Biochemist: The target is a nucleoid-associated protein from a Thermotogota bacterium, with this sequence: MAKKIKGFGGKSWGGGSGKGSSQINLQMAKVQQMLLEFEEKRQALEESFAERTVEVSVGGGVLKLTATLTYELKDIEVMDEDLAEDWETFKDLLIAGVNQVMQEVTRSREEAYEQLQSEISPNLPGIM

The starting minibinder is: NGMPFKSEEERKASIEAFEELHSLLIEKGQTELAEKVKERFEKYNDPLAYELFKKMLKVIKSN

The two are predicted to dock like this:
Amino acid sequence: MAKKIKGFGGKSWGGGSGKGSSQINLQMAKVQQMLLEFEEKRQALEESFAERTVEVSVGGGVLKLTATLTYELKDIEVMDEDLAEDWETFKDLLIAGVNQVMQEVTRSREEAYEQLQSEISPNLPGIM
Amino acid sequence: NGMPFKSEEERKASIEAFEELHSLLIEKGQTELAEKVKERFEKYNDPLAYELFKKMLKVIKSN
């Protein structure tokens, strides 16, 4: 009975709380831990993207492009020297290759985020 | 930045989950944590953040 009156005593949450205060503190500690773990995992994943690459081939393998998961072209490799004699074909393949490798970057990033999302599933042991 | 929502319904559900979570945290006097959750939502409203909000709501609503 007296606990309710202390609850009406203005802004002093910490002064009057009993059983409910312990439950709230435990819940908030869990929520805060979930946020910190999420931020750490996401940041670590996103920082890893600069070191991870994807590669595509176009023109039946005559041109290979490599990009980081941060959308940076890292290498372009010409596998058929005859390509240099056909400027218009080379330009077309280069455009196609850049578009394809950047799409593959997007797909690979999405796969990585999906993997992290599965780790956050409501069934994760640490949060059950 | 992250990954796209699979549907407009999912995107709206994420906004609603954030709004409920933010309101509950404020109601419980957790203004600093509510602000951090808001910063997360503003930076990344995506399926990954949505899963986090749902789990946080489950914890807050449990006895």

How does it sit?

Structural biologist: The structures and outcomes here are all computed predictions, untested by experiment. The binder's helices 2 and 3 lie against two helical stretches of the target. Binder Leu33, Leu52, Met56, Val59 and Ile60 cover a hydrophobic strip running from target Met28 to Phe38. Binder Leu48 reaches between the stretches, from target Phe38 to Leu116 and Ile120, while binder Met3 rests on target Tyr113. Binder Arg40 and Asp46 form salt bridges with target Glu39 and Arg42, respectively.

Biochemist: Does L33N/K55W/I60P help or harm binding?

Structural biologist: It harms predicted binding greatly. Binder Leu33 and Ile60 normally cover target Val31, and Lys55 hydrogen-bonds to the target backbone at Ile120 and Ser121. The variant has no reliable pose to compare. Proline may disrupt helix 3, and asparagine offers little hydrophobic surface, but the causes can't be separated.

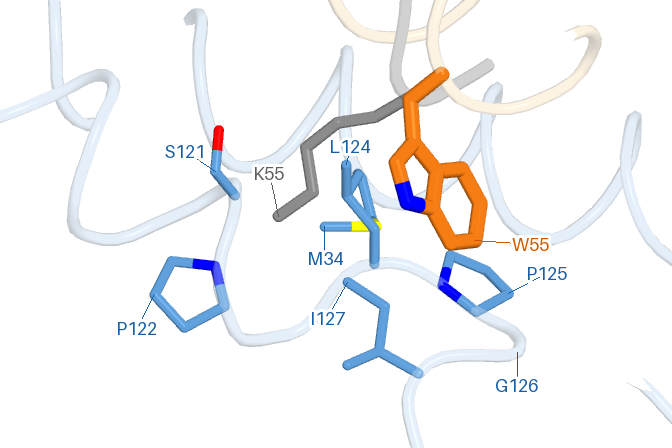
K55W near target Met34, Ser121 and Ile127, with the old side chain gray, the new one orange and target residues blue. Each close-up shows one of several predicted models, with close polar atoms joined by dashes; the text goes by what most predictions agree on, which may be fewer bonds.

Biochemist: Would L33M/K55H/V59I make the starting design better or worse?

Structural biologist: Neither, as modelled. Binder Met33 adds target Met28, and Ile59 keeps its backbone hydrogen bond to target Gln27. His55 gives up lysine's hydrogen bonds and touches target Met34 instead, so those bonds seem dispensable. The starting design remains the working design.

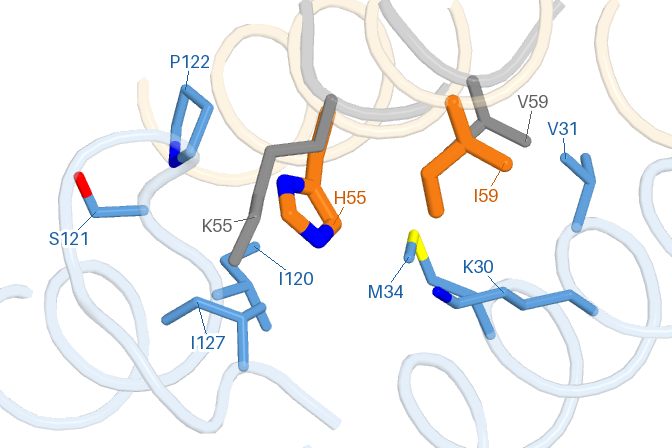
K55H and V59I with target Val31, Met34 and Ile120.

Biochemist: Is L48K/L52I/M56L an improvement or a regression?

Structural biologist: A large predicted regression, with no dependable pose. All three mutations lie in helix 3, where the original residues cover target Met34, Phe38 and Ile120. I suspect the charge of binder Lys48 among hydrophobic neighbors, though this step doesn't isolate it.

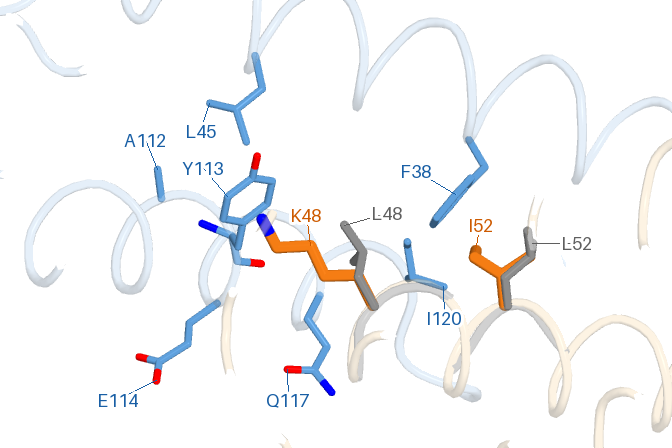
L48K and L52I laid onto the earlier design's pose, near target Phe38, Tyr113 and Ile120.

Biochemist: Does R40Y/P47A/I60V improve affinity?

Structural biologist: Yes, predicted affinity improves, and this becomes the working design. Binder Tyr40 trades arginine's salt bridge for packing against target Leu35 and Glu39. Ala47, like the proline, only grazes target Gln117, while Val60 keeps target Met28 but loses Val31. An aromatic ring may suit the hydrophobic strip's edge, but the credit belongs to the set.

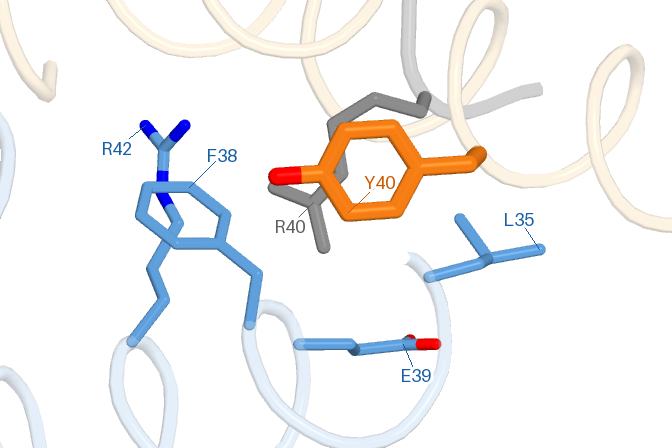
R40Y with target Leu35, Phe38, Glu39 and Arg42.

Biochemist: Does M3L/K55E help or hurt?

Structural biologist: It helps in the prediction, so both mutations carry forward. In the binder's N-terminal loop, Leu3 keeps target Tyr113 and exchanges Gln117 for Glu110 and Glu114, and neighboring Pro4 also reaches target Glu110. Binder Glu55 touches target Ile120 just as lysine did. A better-seated loop is plausible; the contacts show no role for the charge reversal.

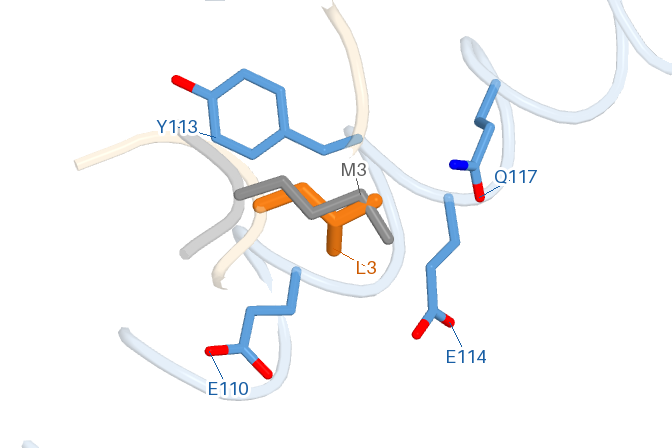
M3L with target Glu110, Tyr113, Glu114 and Gln117.

Biochemist: Would L33I/Y44F/V59I be better or worse?

Structural biologist: Neither is predicted, so the working design stays. Binder Ile33 moves from target Val31 and Gln32 to Met28, Phe44 keeps target Arg42 but drops Glu39, and Ile59 adds target Met34. These conservative swaps seem merely to redistribute the packing.

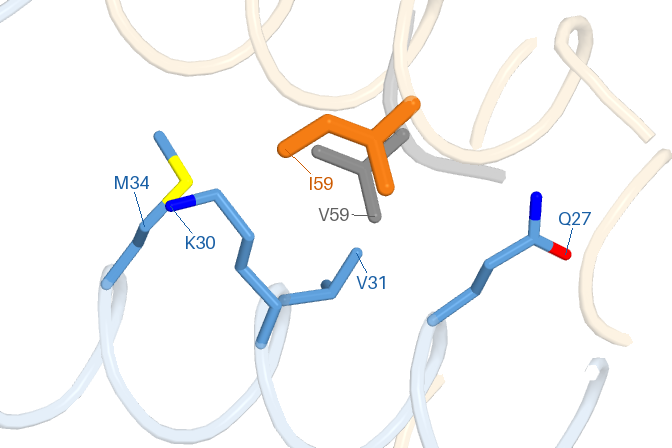
V59I with target Gln27, Lys30, Val31 and Met34.

Biochemist: Is Y44F/E51K a step forward or back?

Structural biologist: It is computed to be on par, and isn't kept. Binder Phe44 again holds target Arg42, so the tyrosine hydroxyl looks optional. Binder Lys51 retains glutamate's packing and adds a hydrogen bond to target Gln117's backbone, while binder Lys43 loses a salt bridge to target Glu39. Position 51 apparently tolerates either charge.

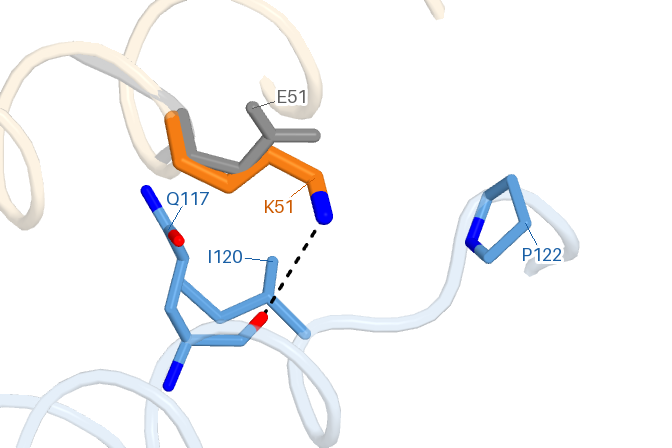
E51K with target Gln117, Ile120 and Pro122.

Biochemist: Does affinity rise with L3A/L48N/V59I?

Structural biologist: No, predicted affinity drops sharply. Binder Ala3 hardly reaches target Tyr113. Asn48 hydrogen-bonds to target Gln117 but loses leucine's contacts with Phe38, Arg42 and Leu116. Binder Ile59 adds target Met34 and has appeared in neutral variants, so lost hydrophobic packing at 3, 48 or both is the likelier cause.

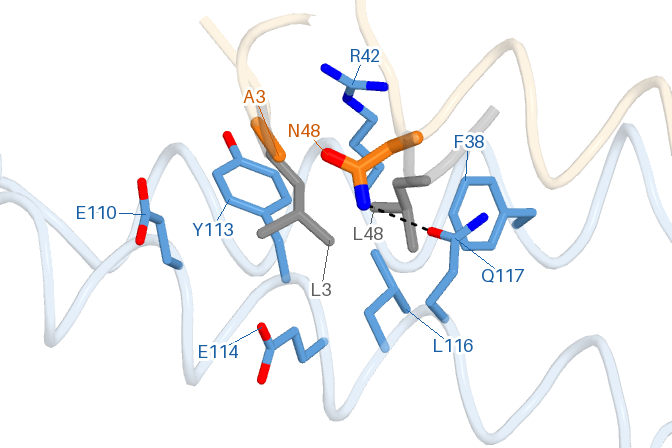
L48N and L3A with target Phe38, Tyr113, Leu116 and Gln117.

Biochemist: Is V37N/D46E helpful or harmful?

Structural biologist: Harmful, by the prediction. Binder residue 37 only brushes target Leu35 before and after, and Glu46 preserves the salt bridge to target Arg42, so those contacts don't explain it. Elsewhere, binder Leu48 loses target Arg42 and Leu116, which may reflect a shift in how the helices sit.

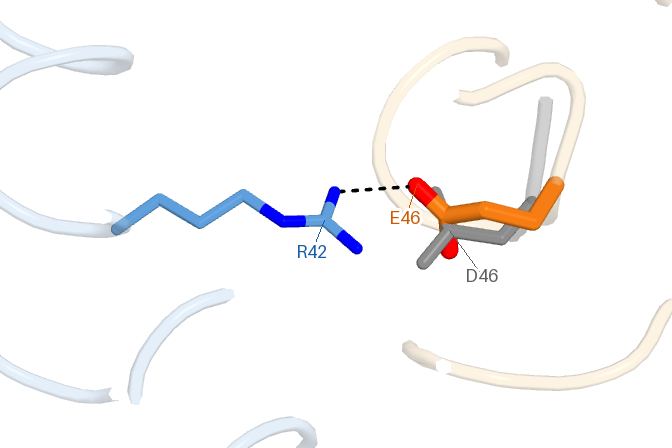
D46E with target Arg42.

Biochemist: Would Q30E/L52D leave binding worse or better?

Structural biologist: Neither, in the model, and it isn't adopted. Binder Glu30 stays on target Met28. Asp52 loses target Met34 but keeps Phe38, which binder Met56 now also touches. A carboxylate beside a hydrophobic patch is usually costly, so the neighbor may be compensating.

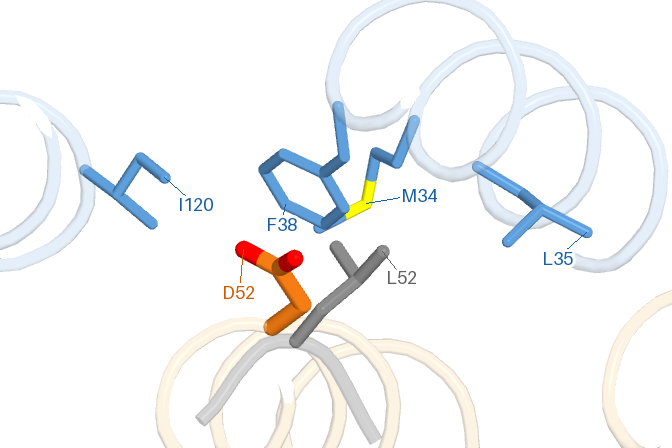
L52D with target Met34, Leu35, Phe38 and Ile120.

Biochemist: Is L48V/A49V/M56V an advance or a setback?

Structural biologist: A predicted advance, and the new working design. Binder Val48 keeps target Tyr113, Leu116 and Gln117 but releases Phe38 and Arg42. Val49 picks up target Phe38, which alanine didn't reach. Val56 keeps target Val31 and Met34 and gives up Leu35, now contacted by binder Lys36, Val37 and Tyr40. Together, the compact valines may let helix 2 settle closer.

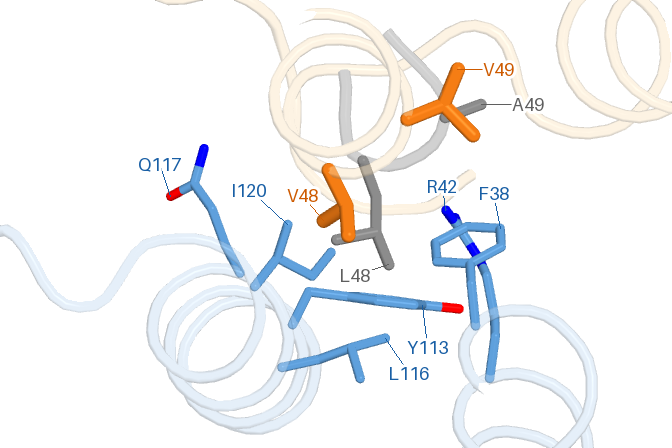
L48V and A49V with target Phe38, Tyr113, Leu116 and Gln117.

Biochemist: Does V37D/L52R/V56I strengthen binding?

Structural biologist: No, predicted affinity falls steeply. Binder Asp37 and Arg52 both lose their packing against target Leu35, as does Lys36, and Tyr40 loses its hydrogen bond to that residue's backbone. Binder Ile56 gains the Leu35 contact, apparently without compensating. Charges crowding this leucine may be the trouble, although aspartate at 52 was tolerated earlier.

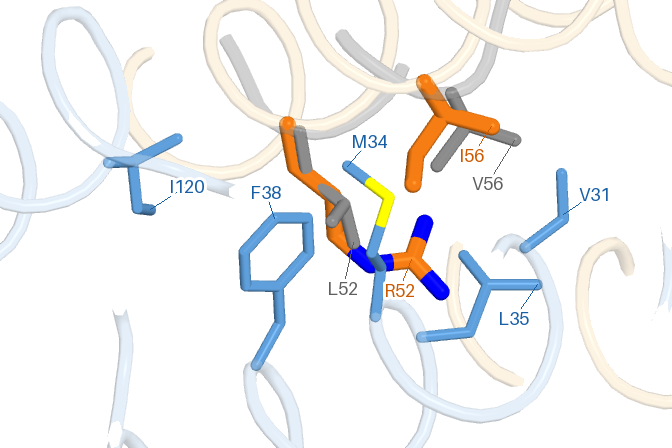
L52R and V56I with target Val31, Met34, Leu35 and Phe38.

Biochemist: Does L52F/E55P help or harm?

Structural biologist: It harms modelled binding. Binder Phe52 adds target Met34 and Ile120, but Pro55 abandons glutamate's contacts with target Ile120 and Ser121 for Met34. Proline lacks the amide hydrogen a helix needs and could distort helix 3, though the bulkier ring may contribute too.

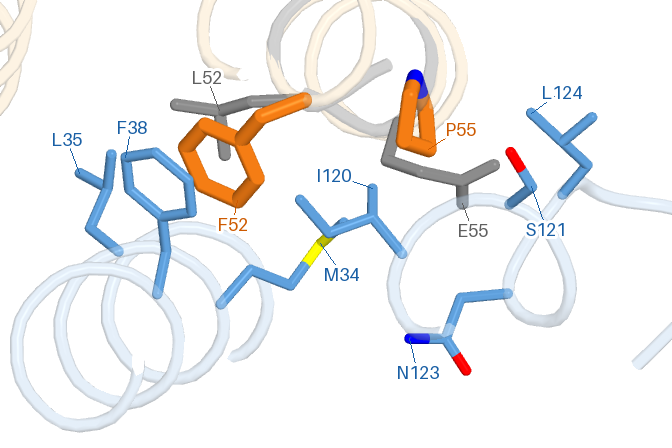
L52F and E55P with target Met34, Phe38, Ile120 and Ser121.

Biochemist: Better or worse with L3H/V48W/S62Q?

Structural biologist: Far worse, as predicted. Binder Trp48 adds target Phe38 and Arg42, but binder Ala47 loses its hydrogen bond to target Gln117. His3 hydrogen-bonds to that glutamine and loses target Glu110, while Gln62 loses serine's backbone bond to target Gln27. Tryptophan may wedge the surfaces apart despite touching more residues, but it isn't tested alone.

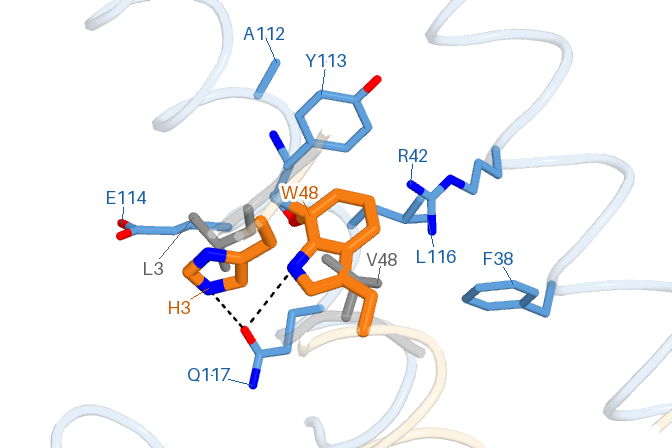
V48W and L3H with target Phe38, Arg42, Tyr113 and Gln117.

Biochemist: Is K36R/S62F an improvement or a regression?

Structural biologist: Neither; predicted binding is level, so it isn't kept. Binder Arg36 stays on target Leu35 and adds a salt bridge to target Glu39. Phe62 keeps the backbone bond to target Gln27 and adds one to Gln23. Such peripheral bonds compete with water and may earn little.

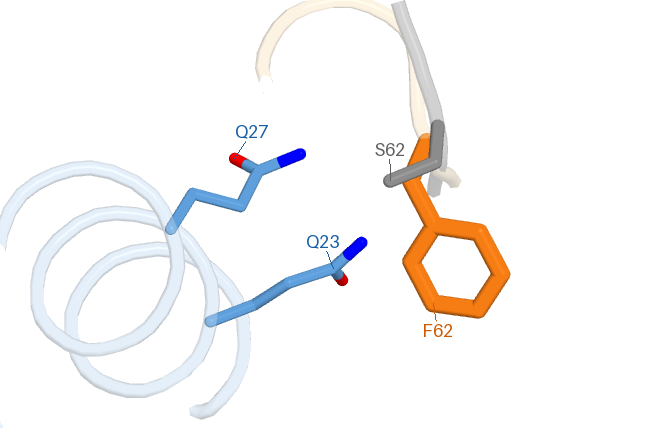
S62F with target Gln23 and Gln27.

Biochemist: Does E51D/E55M raise affinity?

Structural biologist: No, predicted affinity holds steady, and the working design stands. The shorter binder Asp51 hydrogen-bonds to target Gln117 but no longer reaches Ile120 or Ser121. Met55 packs against both and adds target Leu124. The glutamates' hydrogen bonds to target Ser121 disappear, so they seem replaceable.

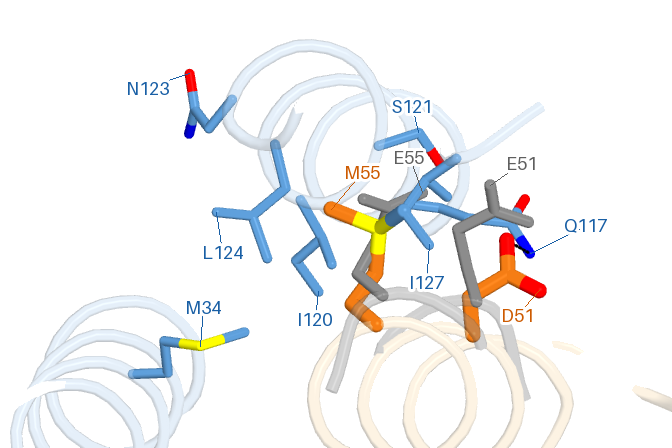
E51D and E55M with target Gln117, Ile120, Ser121 and Leu124.

Biochemist: Does L33Y/A47S help or hurt?

Structural biologist: Neither, by the prediction, so it is left out. Binder Tyr33 exchanges target Val31 for Leu35 and hydrogen-bonds to Gln32. Ser47 adds a side-chain bond to target Gln117. Position 33 appears to accept varied shapes with a substantial nonpolar surface.

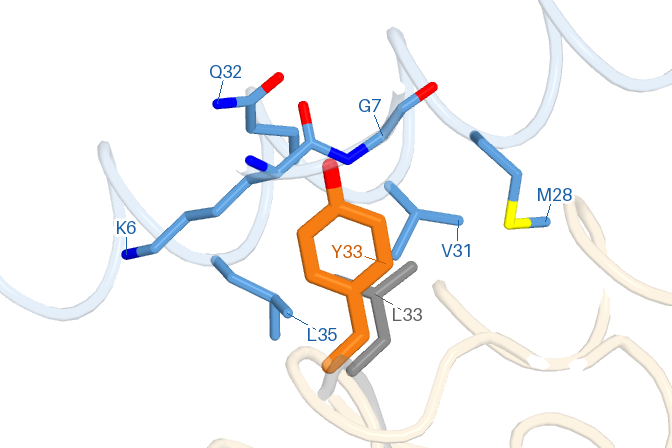
L33Y with target Met28, Val31, Gln32 and Leu35.

Biochemist: Would L52M/V60I be better or worse?

Structural biologist: Neither, as computed, and it isn't carried forward. Binder Met52 adds target Ile120 and Ile60 gains target Val31, but binder Val59 loses Val31 and Ser62 loses its bond to target Gln27. The changes seem to cancel.

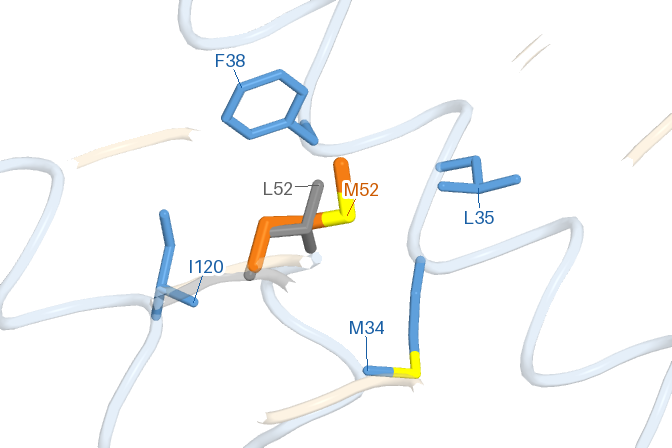
L52M with target Met34, Leu35, Phe38 and Ile120.

Biochemist: Which design comes out best overall?

Structural biologist: The one carrying M3L/R40Y/P47A/L48V/A49V/K55E/M56V/I60V. It has a confidently modelled interface and is predicted to bind far better than the start. Its sequence is: NGLPFKSEEERKASIEAFEELHSLLIEKGQTELAEKVKEYFEKYNDAVVYELFKEVLKVVKSN

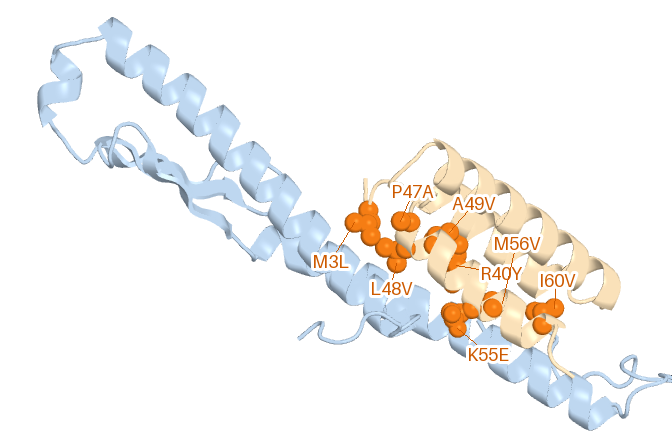
The whole final complex, with the target pale blue, the binder pale orange and side chains that differ from the start as orange spheres.

Biochemist: What does this target want from a binder?

Structural biologist: The predictions favor modestly sized hydrophobic side chains across both target stretches, though mutations always came in groups, so individual roles are inferred. Binder Leu3 and Val48 cover target Tyr113, with Val48 also on Leu116. Binder Val37, Tyr40, Val49 and Leu52 cover target Leu35 and Phe38, while binder Leu33, Val56 and Val59 cover target Val31 and its neighbors. Around that core, binder Asp46 pairs with target Arg42, and the binder backbone hydrogen-bonds to target Gln27 and Gln117.

Binder positions 51 and 55 accept varied chemistry, and 52 is more forgiving than it looks. Extra hydrogen bonds or salt bridges at the rim bring no evident predicted gain. The predictions argue against lysine, asparagine or tryptophan at binder position 48, polar residues at 37, arginine at 52, alanine or histidine at 3, and proline at 55 or 60 in helix 3.